Side-chain changes in a minibinder against Mini-ribonuclease 3

The target was Mini-ribonuclease 3 from Eubacteriales, or possibly one domain of it: MAQSVSETTDIAARLTRVYAPEEARRLNPLTLAYIGDAVYSDYIRRYLIARGLQNVNHLTRLAARYVRASAQAAAIRQLLPMLTEPEQDLVRRGRNTKSIPPKHADKMDYRYATGLEALFGYLNLTGDTARERELMGRAIRATEAVWKKPS

The starting design was a 92-residue minibinder: QSEAERELESMRQVLADLQRRAEALAASGGASKEEFSRFAEEVISQVWRFFERRSRLRAAAERSGDGEFERRLAAALLEIAERFIRIFRILD

Computed backbone of the complex, before any changes:
Amino acid sequence: MAQSVSETTDIAARLTRVYAPEEARRLNPLTLAYIGDAVYSDYIRRYLIARGLQNVNHLTRLAARYVRASAQAAAIRQLLPMLTEPEQDLVRRGRNTKSIPPKHADKMDYRYATGLEALFGYLNLTGDTARERELMGRAIRATEAVWKKPS
Amino acid sequence: QSEAERELESMRQVLADLQRRAEALAASGGASKEEFSRFAEEVISQVWRFFERRSRLRAAAERSGDGEFERRLAAALLEIAERFIRIFRILD
């Protein structure tokens, strides 16, 4: 077997690295939101496929309704009061980043969506899968509840 | 302990006021998106104040060494958190 596999093994270790909570909290909040965006989107896509949706155009349109800033902001409002102190700090820090929102996005919605994504980035990198799934389930329910409210 | 109970009662009074205002806003039929957004920001501000109060109360209860008080405090803090969630459900 080739002894030059060391670099490939190093890459694999980096891909699967589990961060200590203190390490993850020291990461740039925008870096956490970067990963969290992917984590959140993956959960939504899996959820929709599991519900029997197979048409990619329908999947794309419906997934966008869950992951757009206004939907994420509504979801984080309902999660926020139940967050632990480390979790609330990540939301605060993601919300307070200096990133520039898209021109037509509500500024406060975008900031809280970033906070939500930073939280999921943190949970994913630290390997807290149980908490990640719990909060994701609540976020989905919160988003769907908004759509089903009587007018 | 009596200080903690006064703090909890103060938070419950704030919640009662917020809930009445949320219900009135939702029932008005004429409230703009800006009015809902402004009020939601006010509720969020109160959640951040709740976090600060929660942190102080938990630290004080921990220093007391009174396990029963800690359990009662935890239950009350959870109740308050759940009431905030219900208010957001009215607004969202």

The site on the target was mostly helical. It included the nonpolar Leu80, Pro81, Met82, Ala145 and Val146, along with polar and charged residues such as Arg77, Gln78, Glu85, Gln88, Arg95 and Lys149. All structures and outcomes described here were computed, and none was checked by experiment. Each mutant was made from the best design so far and compared with it.

The first mutant changed Phe51 to Leu in the binder's second helix, and it ranked higher. The starting design had no reliable placement on the target, whereas Leu51 now lay against target Leu80, Pro81 and Gln88. A smaller aliphatic side chain may have fitted this patch more easily than an aromatic ring. The change was kept.

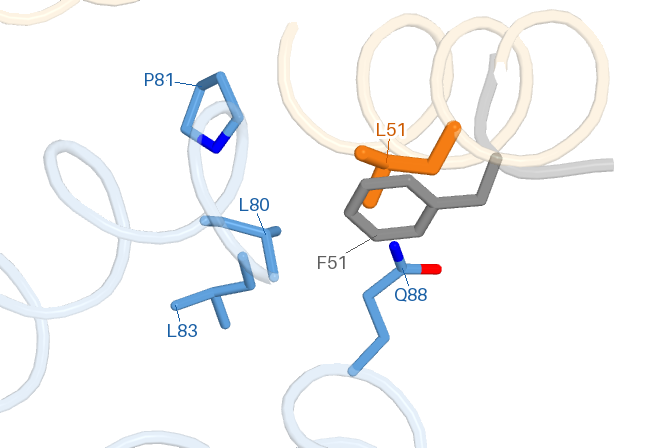
Phe51 to Leu, with the old side chain in gray, the new one in orange, and target Leu80, Pro81, Leu83 and Gln88 in blue. Here and below, any dashes link polar atoms that lie close in one sampled model; the text counts only contacts that most of the models share.

Leu51 to Val, combined with Ile90 to Glu and Leu91 to Val in the third helix, made predicted binding far weaker. Binder Ile90 had formed a backbone hydrogen bond with target Lys149, which binder Leu91 only grazed. The mutant could not be placed with confidence, leaving the cause unclear, and it was discarded.

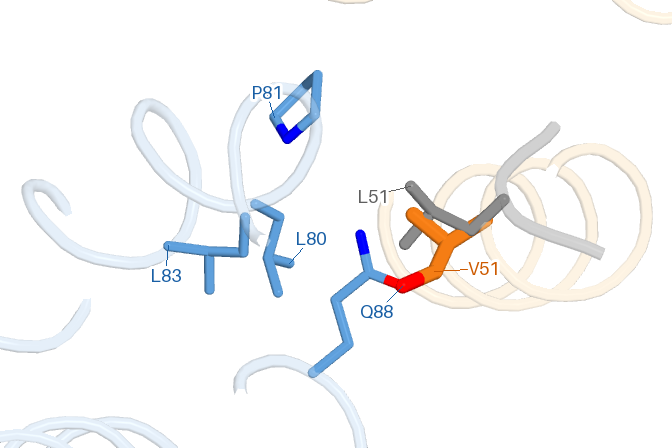
Leu51 to Val, beside target Leu80, Pro81, Leu83 and Gln88.

The next mutant carried Ile44 to Gln, Val47 to Thr and Leu91 to Met. It ranked far lower and was dropped. In the second helix, Ile44 had rested against target Arg77, and Val47 against target Leu80 and Pro81. Making both polar may have spoiled that packing, although no dependable model of the complex remained to show it.

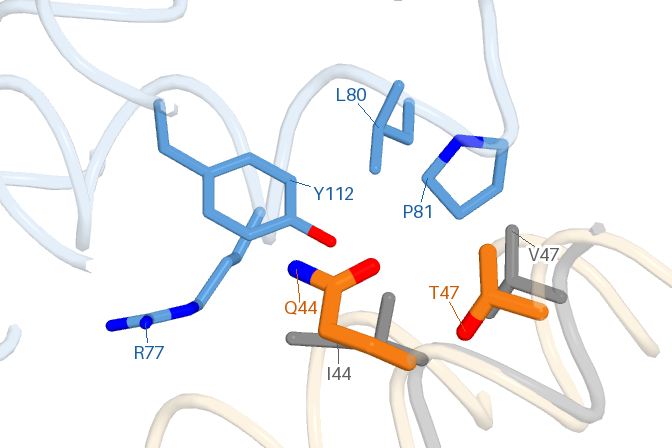
Ile44 to Gln and Val47 to Thr, with target Arg77, Leu80, Pro81 and Tyr112.

Together, Leu51 to Val, Leu78 to Tyr and Asp92 to Glu were predicted to stabilize the complex. Val51 met target Glu85 and Gln88, while Tyr78 in the third helix preserved the contact with target Met82. At the binder's tip, Glu92 retained the salt bridge to target Arg77 and added contacts with target Ala74, Val146 and Lys149, plausibly through its extra length. Elsewhere, binder Lys33 paired with target Asp106, binder Glu41 replaced Trp48 in hydrogen bonding to target Tyr112, and binder Ser55 lost its bond to target Glu85. No single change could be credited, and all three were carried forward.

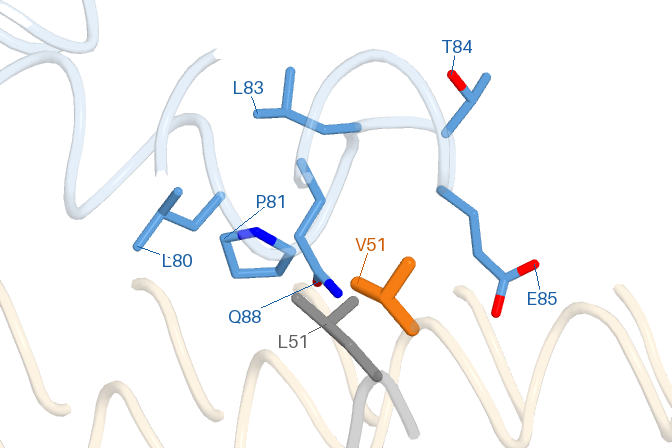
Leu51 to Val, among target Leu80, Pro81, Glu85 and Gln88.

Ile44 to Lys with Arg89 to Ile was expected to hurt greatly and was not kept. Binder Ile44 had by now nestled against target Arg77, Leu80 and Tyr112, and Arg89 in the third helix had hydrogen bonded to target Gln78. Lysine near the target's arginine could have been repelled, but the mutant's placement was too uncertain to tell.

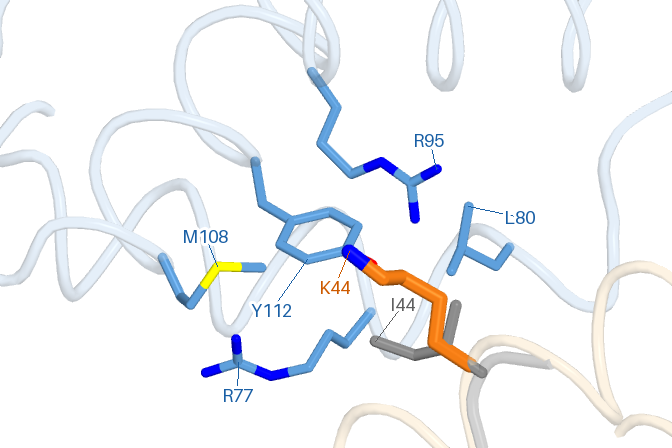
Ile44 to Lys, laid onto the earlier design's pose, near target Arg77, Leu80, Arg95 and Tyr112.

With Ile44 to Met and Glu92 to Asp, predicted binding was far weaker. Methionine touched the same target residues as isoleucine. The shorter aspartate held the salt bridge to target Arg77 but no longer reached target Val146. These modest differences did not readily explain so large a drop, and neither change was retained.

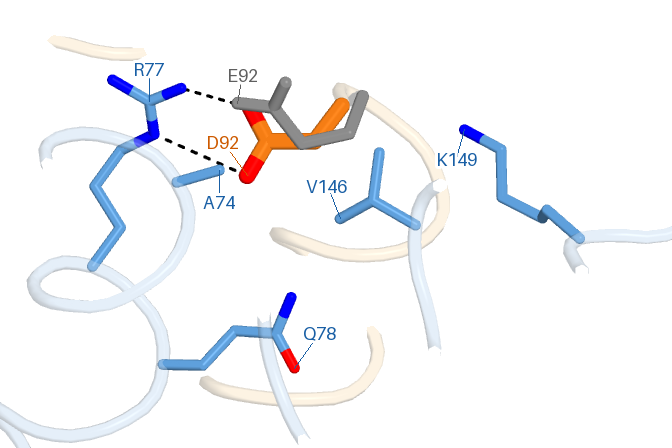
Glu92 to Asp, with target Ala74, Arg77, Val146 and Lys149.

Changing Glu52 to Lys, alone in the second helix, was expected to help. The glutamate had sat against target Glu85, bringing like charges together. Lysine only brushed that residue, so the gain probably came from relieving repulsion. Binder Ser55 also regained its hydrogen bond to target Glu85, and binder Trp48 traded contact with target Leu80 for target Arg95. This became the best design so far.

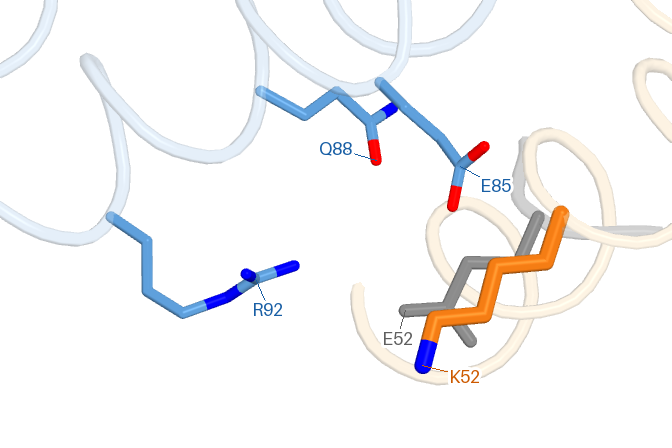
Glu52 to Lys, near target Glu85, Gln88 and Arg92.

A mutant with Ile44 to Trp, Phe84 to His and Arg89 to Trp ranked far lower and was set aside. Phe84, in the third helix, had leaned on target Pro81, and binder Arg89 on target Gln78 and Ala145. No trustworthy arrangement emerged. Crowding by the tryptophans was one possible cause, and a more polar ring against the proline was another.

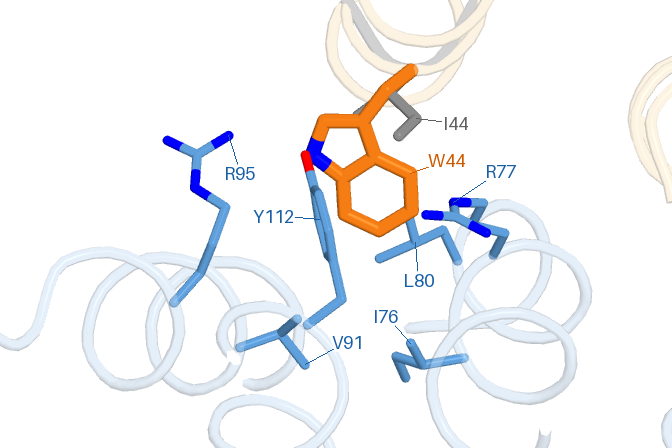
Ile44 to Trp, laid onto the earlier design's pose, among target Arg77, Leu80, Val91 and Tyr112.

Trp48 to Glu, Phe84 to Met and Glu92 to Leu were jointly predicted to destabilize the complex severely. In the second helix, Trp48 had spread across target Gln88, Arg92 and Arg95, whereas glutamate offered only a salt bridge to the last of these. Binder Met84 still touched target Pro81, but binder Leu92 could not pair with target Arg77. The new salt bridge apparently did not repay the losses, and the mutant was rejected.

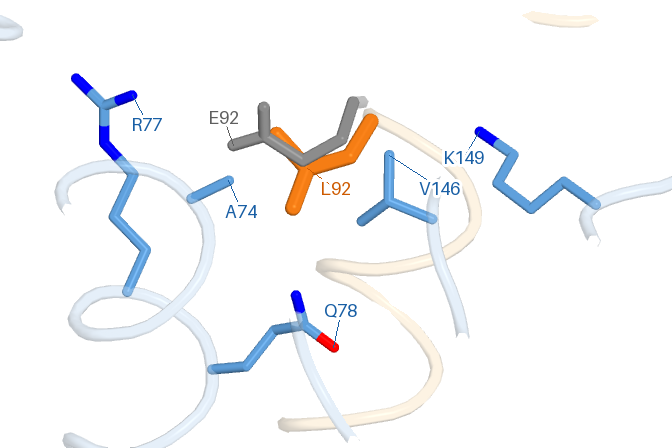
Glu92 to Leu, beside target Ala74, Arg77, Gln78 and Val146.

Predicted binding after Glu41 to Met, Val51 to Thr and Ser55 to Asn, all in the second helix, was weaker. Binder Glu41 had made a salt bridge to target Arg95 and a hydrogen bond to target Tyr112, while methionine merely skimmed target Met108. That loss may have outweighed a new hydrogen bond from binder Thr51 to target Gln88 and a salt bridge from binder Lys52 to target Glu85. Asn55 bonded as serine had. None of the changes was kept.

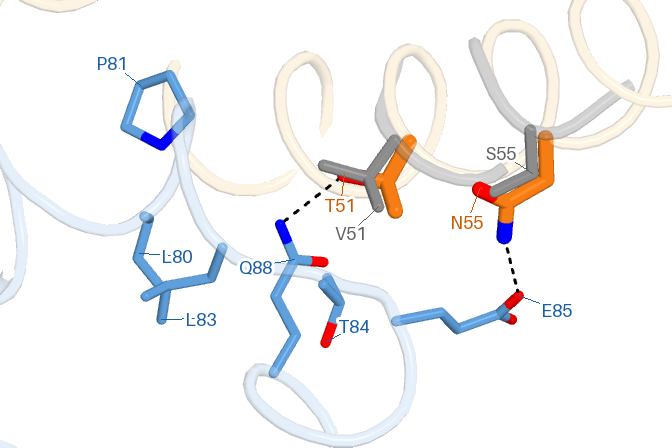
Val51 to Thr and Ser55 to Asn, with target Leu80, Pro81, Glu85 and Gln88.

Ile44 to Val with Arg89 to Leu gave stronger predicted binding. The smaller Val44 touched only target Leu80, and binder Glu41 gained contact with target Met108. Leu89 gave up the hydrogen bond to target Gln78 but still lay against it and target Ala145, and now reached target Val146. Leucine seemed suited to this largely nonpolar patch, though either change could have supplied the gain. Both went forward.

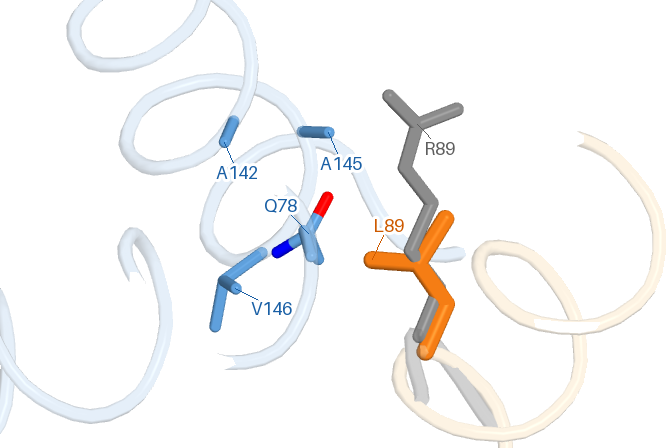
Arg89 to Leu, near target Gln78, Ala142, Ala145 and Val146.

Leu89 to Asn on its own was expected to hurt. Asparagine restored the hydrogen bond to target Gln78 but lost the packing against target Gln78, Ala145 and Val146, and binder Glu92 lost its backbone hydrogen bond with target Lys149. Nonpolar coverage appeared to matter more here than a polar bond, and leucine stayed.

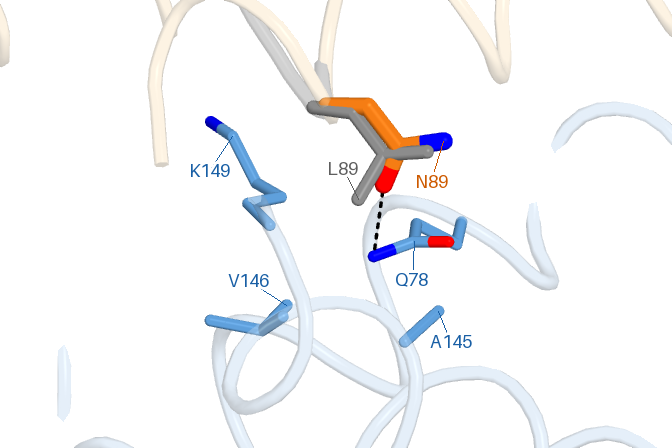
Leu89 to Asn, with target Gln78, Ala145, Val146 and Lys149.

Ser37 to Asp, in the second helix, left predicted binding essentially unchanged and was not adopted. Serine had made only glancing contact with target Met108. Aspartate came near the like charge of target Asp106 at no evident cost, perhaps because this position lay at the rim of the interface.

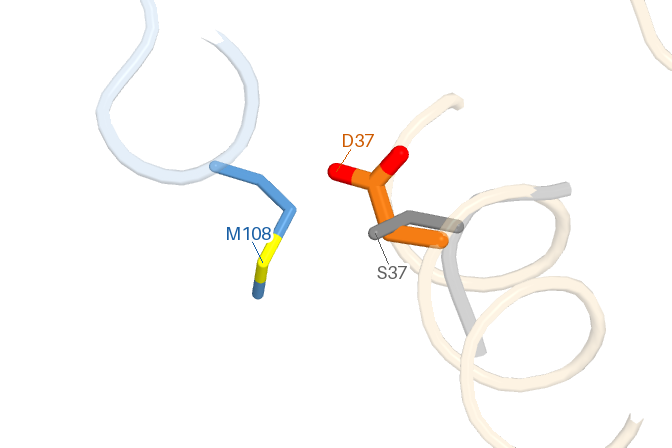
Ser37 to Asp, beside target Met108.

The combination of Arg54 to Phe, Glu82 to Ser and Phe88 to Glu ranked far lower and was discarded. From the second helix, Arg54 had hydrogen bonded to the backbone of target Pro81 and Leu83, which a phenylalanine side chain cannot do. From the third, Glu82 had touched target Met82, and Phe88 had covered target Arg77 and Gln78. The mutant had no reliable placement, and the effects could not be separated.

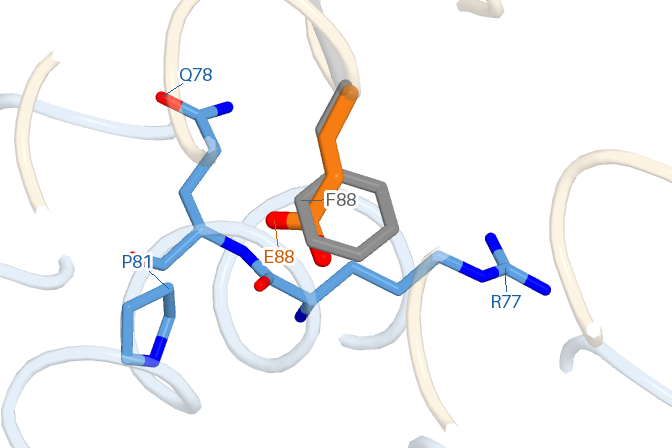
Phe88 to Glu, laid onto the earlier design's pose, with target Arg77, Gln78 and Pro81.

Phe88 to Asn alone was predicted to destabilize the complex. Asparagine still touched target Arg77 and hydrogen bonded to its backbone, but both it and binder Leu89 lost contact with target Gln78. Binder Ser55 and Glu92 also lost hydrogen bonds. The broad ring probably seated this end of the helix better, and phenylalanine was retained.

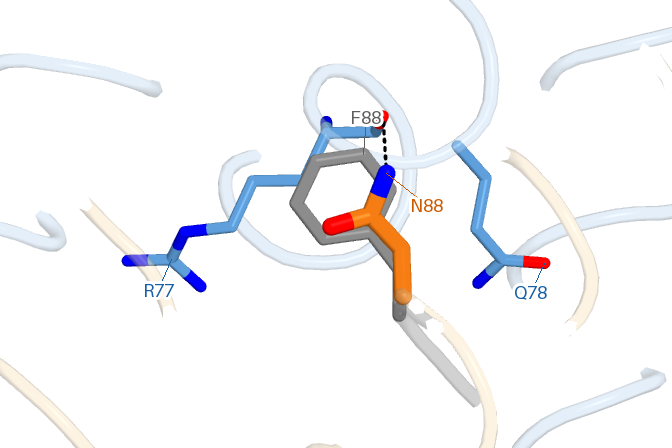
Phe88 to Asn, next to target Arg77 and Gln78.

The Ile90 to Glu mutant ranked about level with the best design so far, which stayed in place. A faint contact with target Lys149 became a backbone hydrogen bond, suggesting that the side chain mattered little. With Val51 also tolerated, the second mutant's drop may have come from Leu91 to Val or from the combination, although the surrounding sequence had since changed.

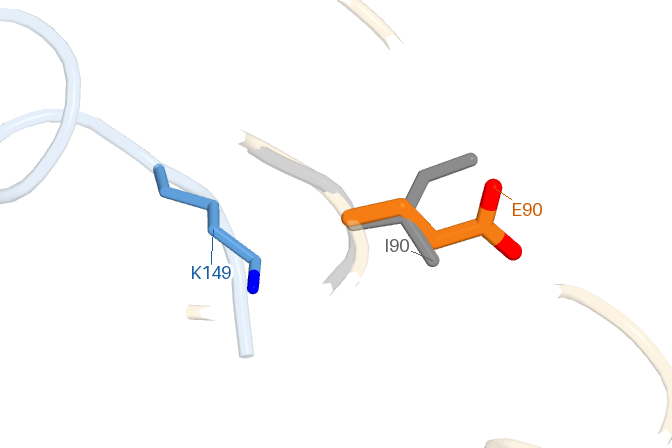
Ile90 to Glu, near target Lys149.

The best design overall carried Ile44 to Val, Phe51 to Val, Glu52 to Lys, Leu78 to Tyr, Arg89 to Leu and Asp92 to Glu. It ranked far higher than the start and had a confidently predicted interface.

Its sequence was: QSEAERELESMRQVLADLQRRAEALAASGGASKEEFSRFAEEVVSQVWRFVKRRSRLRAAAERSGDGEFERRLAAALYEIAERFIRIFLILE

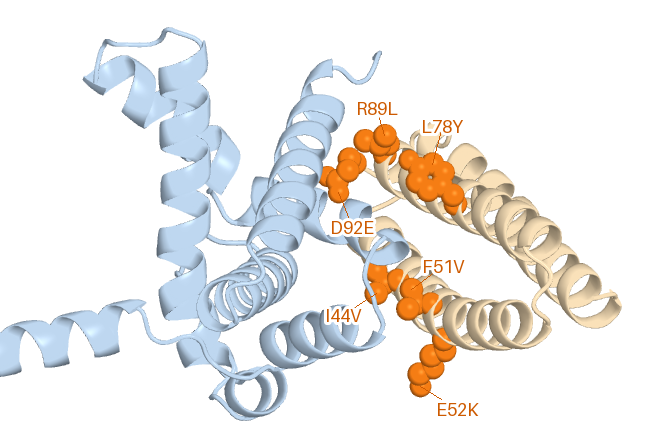
The whole final complex, with the target in pale blue, the binder in pale orange and the side chains that differ from the start as orange spheres.

For this target, the predictions favored a nonpolar binder face over target Leu80, Pro81 and Met82, built from Val44, Val47, Phe50, Tyr78, Ala81, Phe84 and Ile85. They preferred an aliphatic side chain at binder position 51, an aromatic ring at 88 and leucine at 89, where asparagine's hydrogen bonds at the latter two did not make up for lost packing. Valine or isoleucine suited position 44, while polar, longer or bulkier residues there appeared only in mutants that ranked far lower, always alongside other changes.

Around that face, the favored design paired binder Glu41 with target Arg95, binder Glu92 with target Arg77 and binder Lys33 with target Asp106. It also kept Trp48 for broad packing and Arg54 for bonds to the target backbone, although none of these residues was tested alone. The predictions argued for preserving those contacts, for avoiding a negative charge at binder position 52 beside target Glu85, and against trading nonpolar packing for small polar side chains.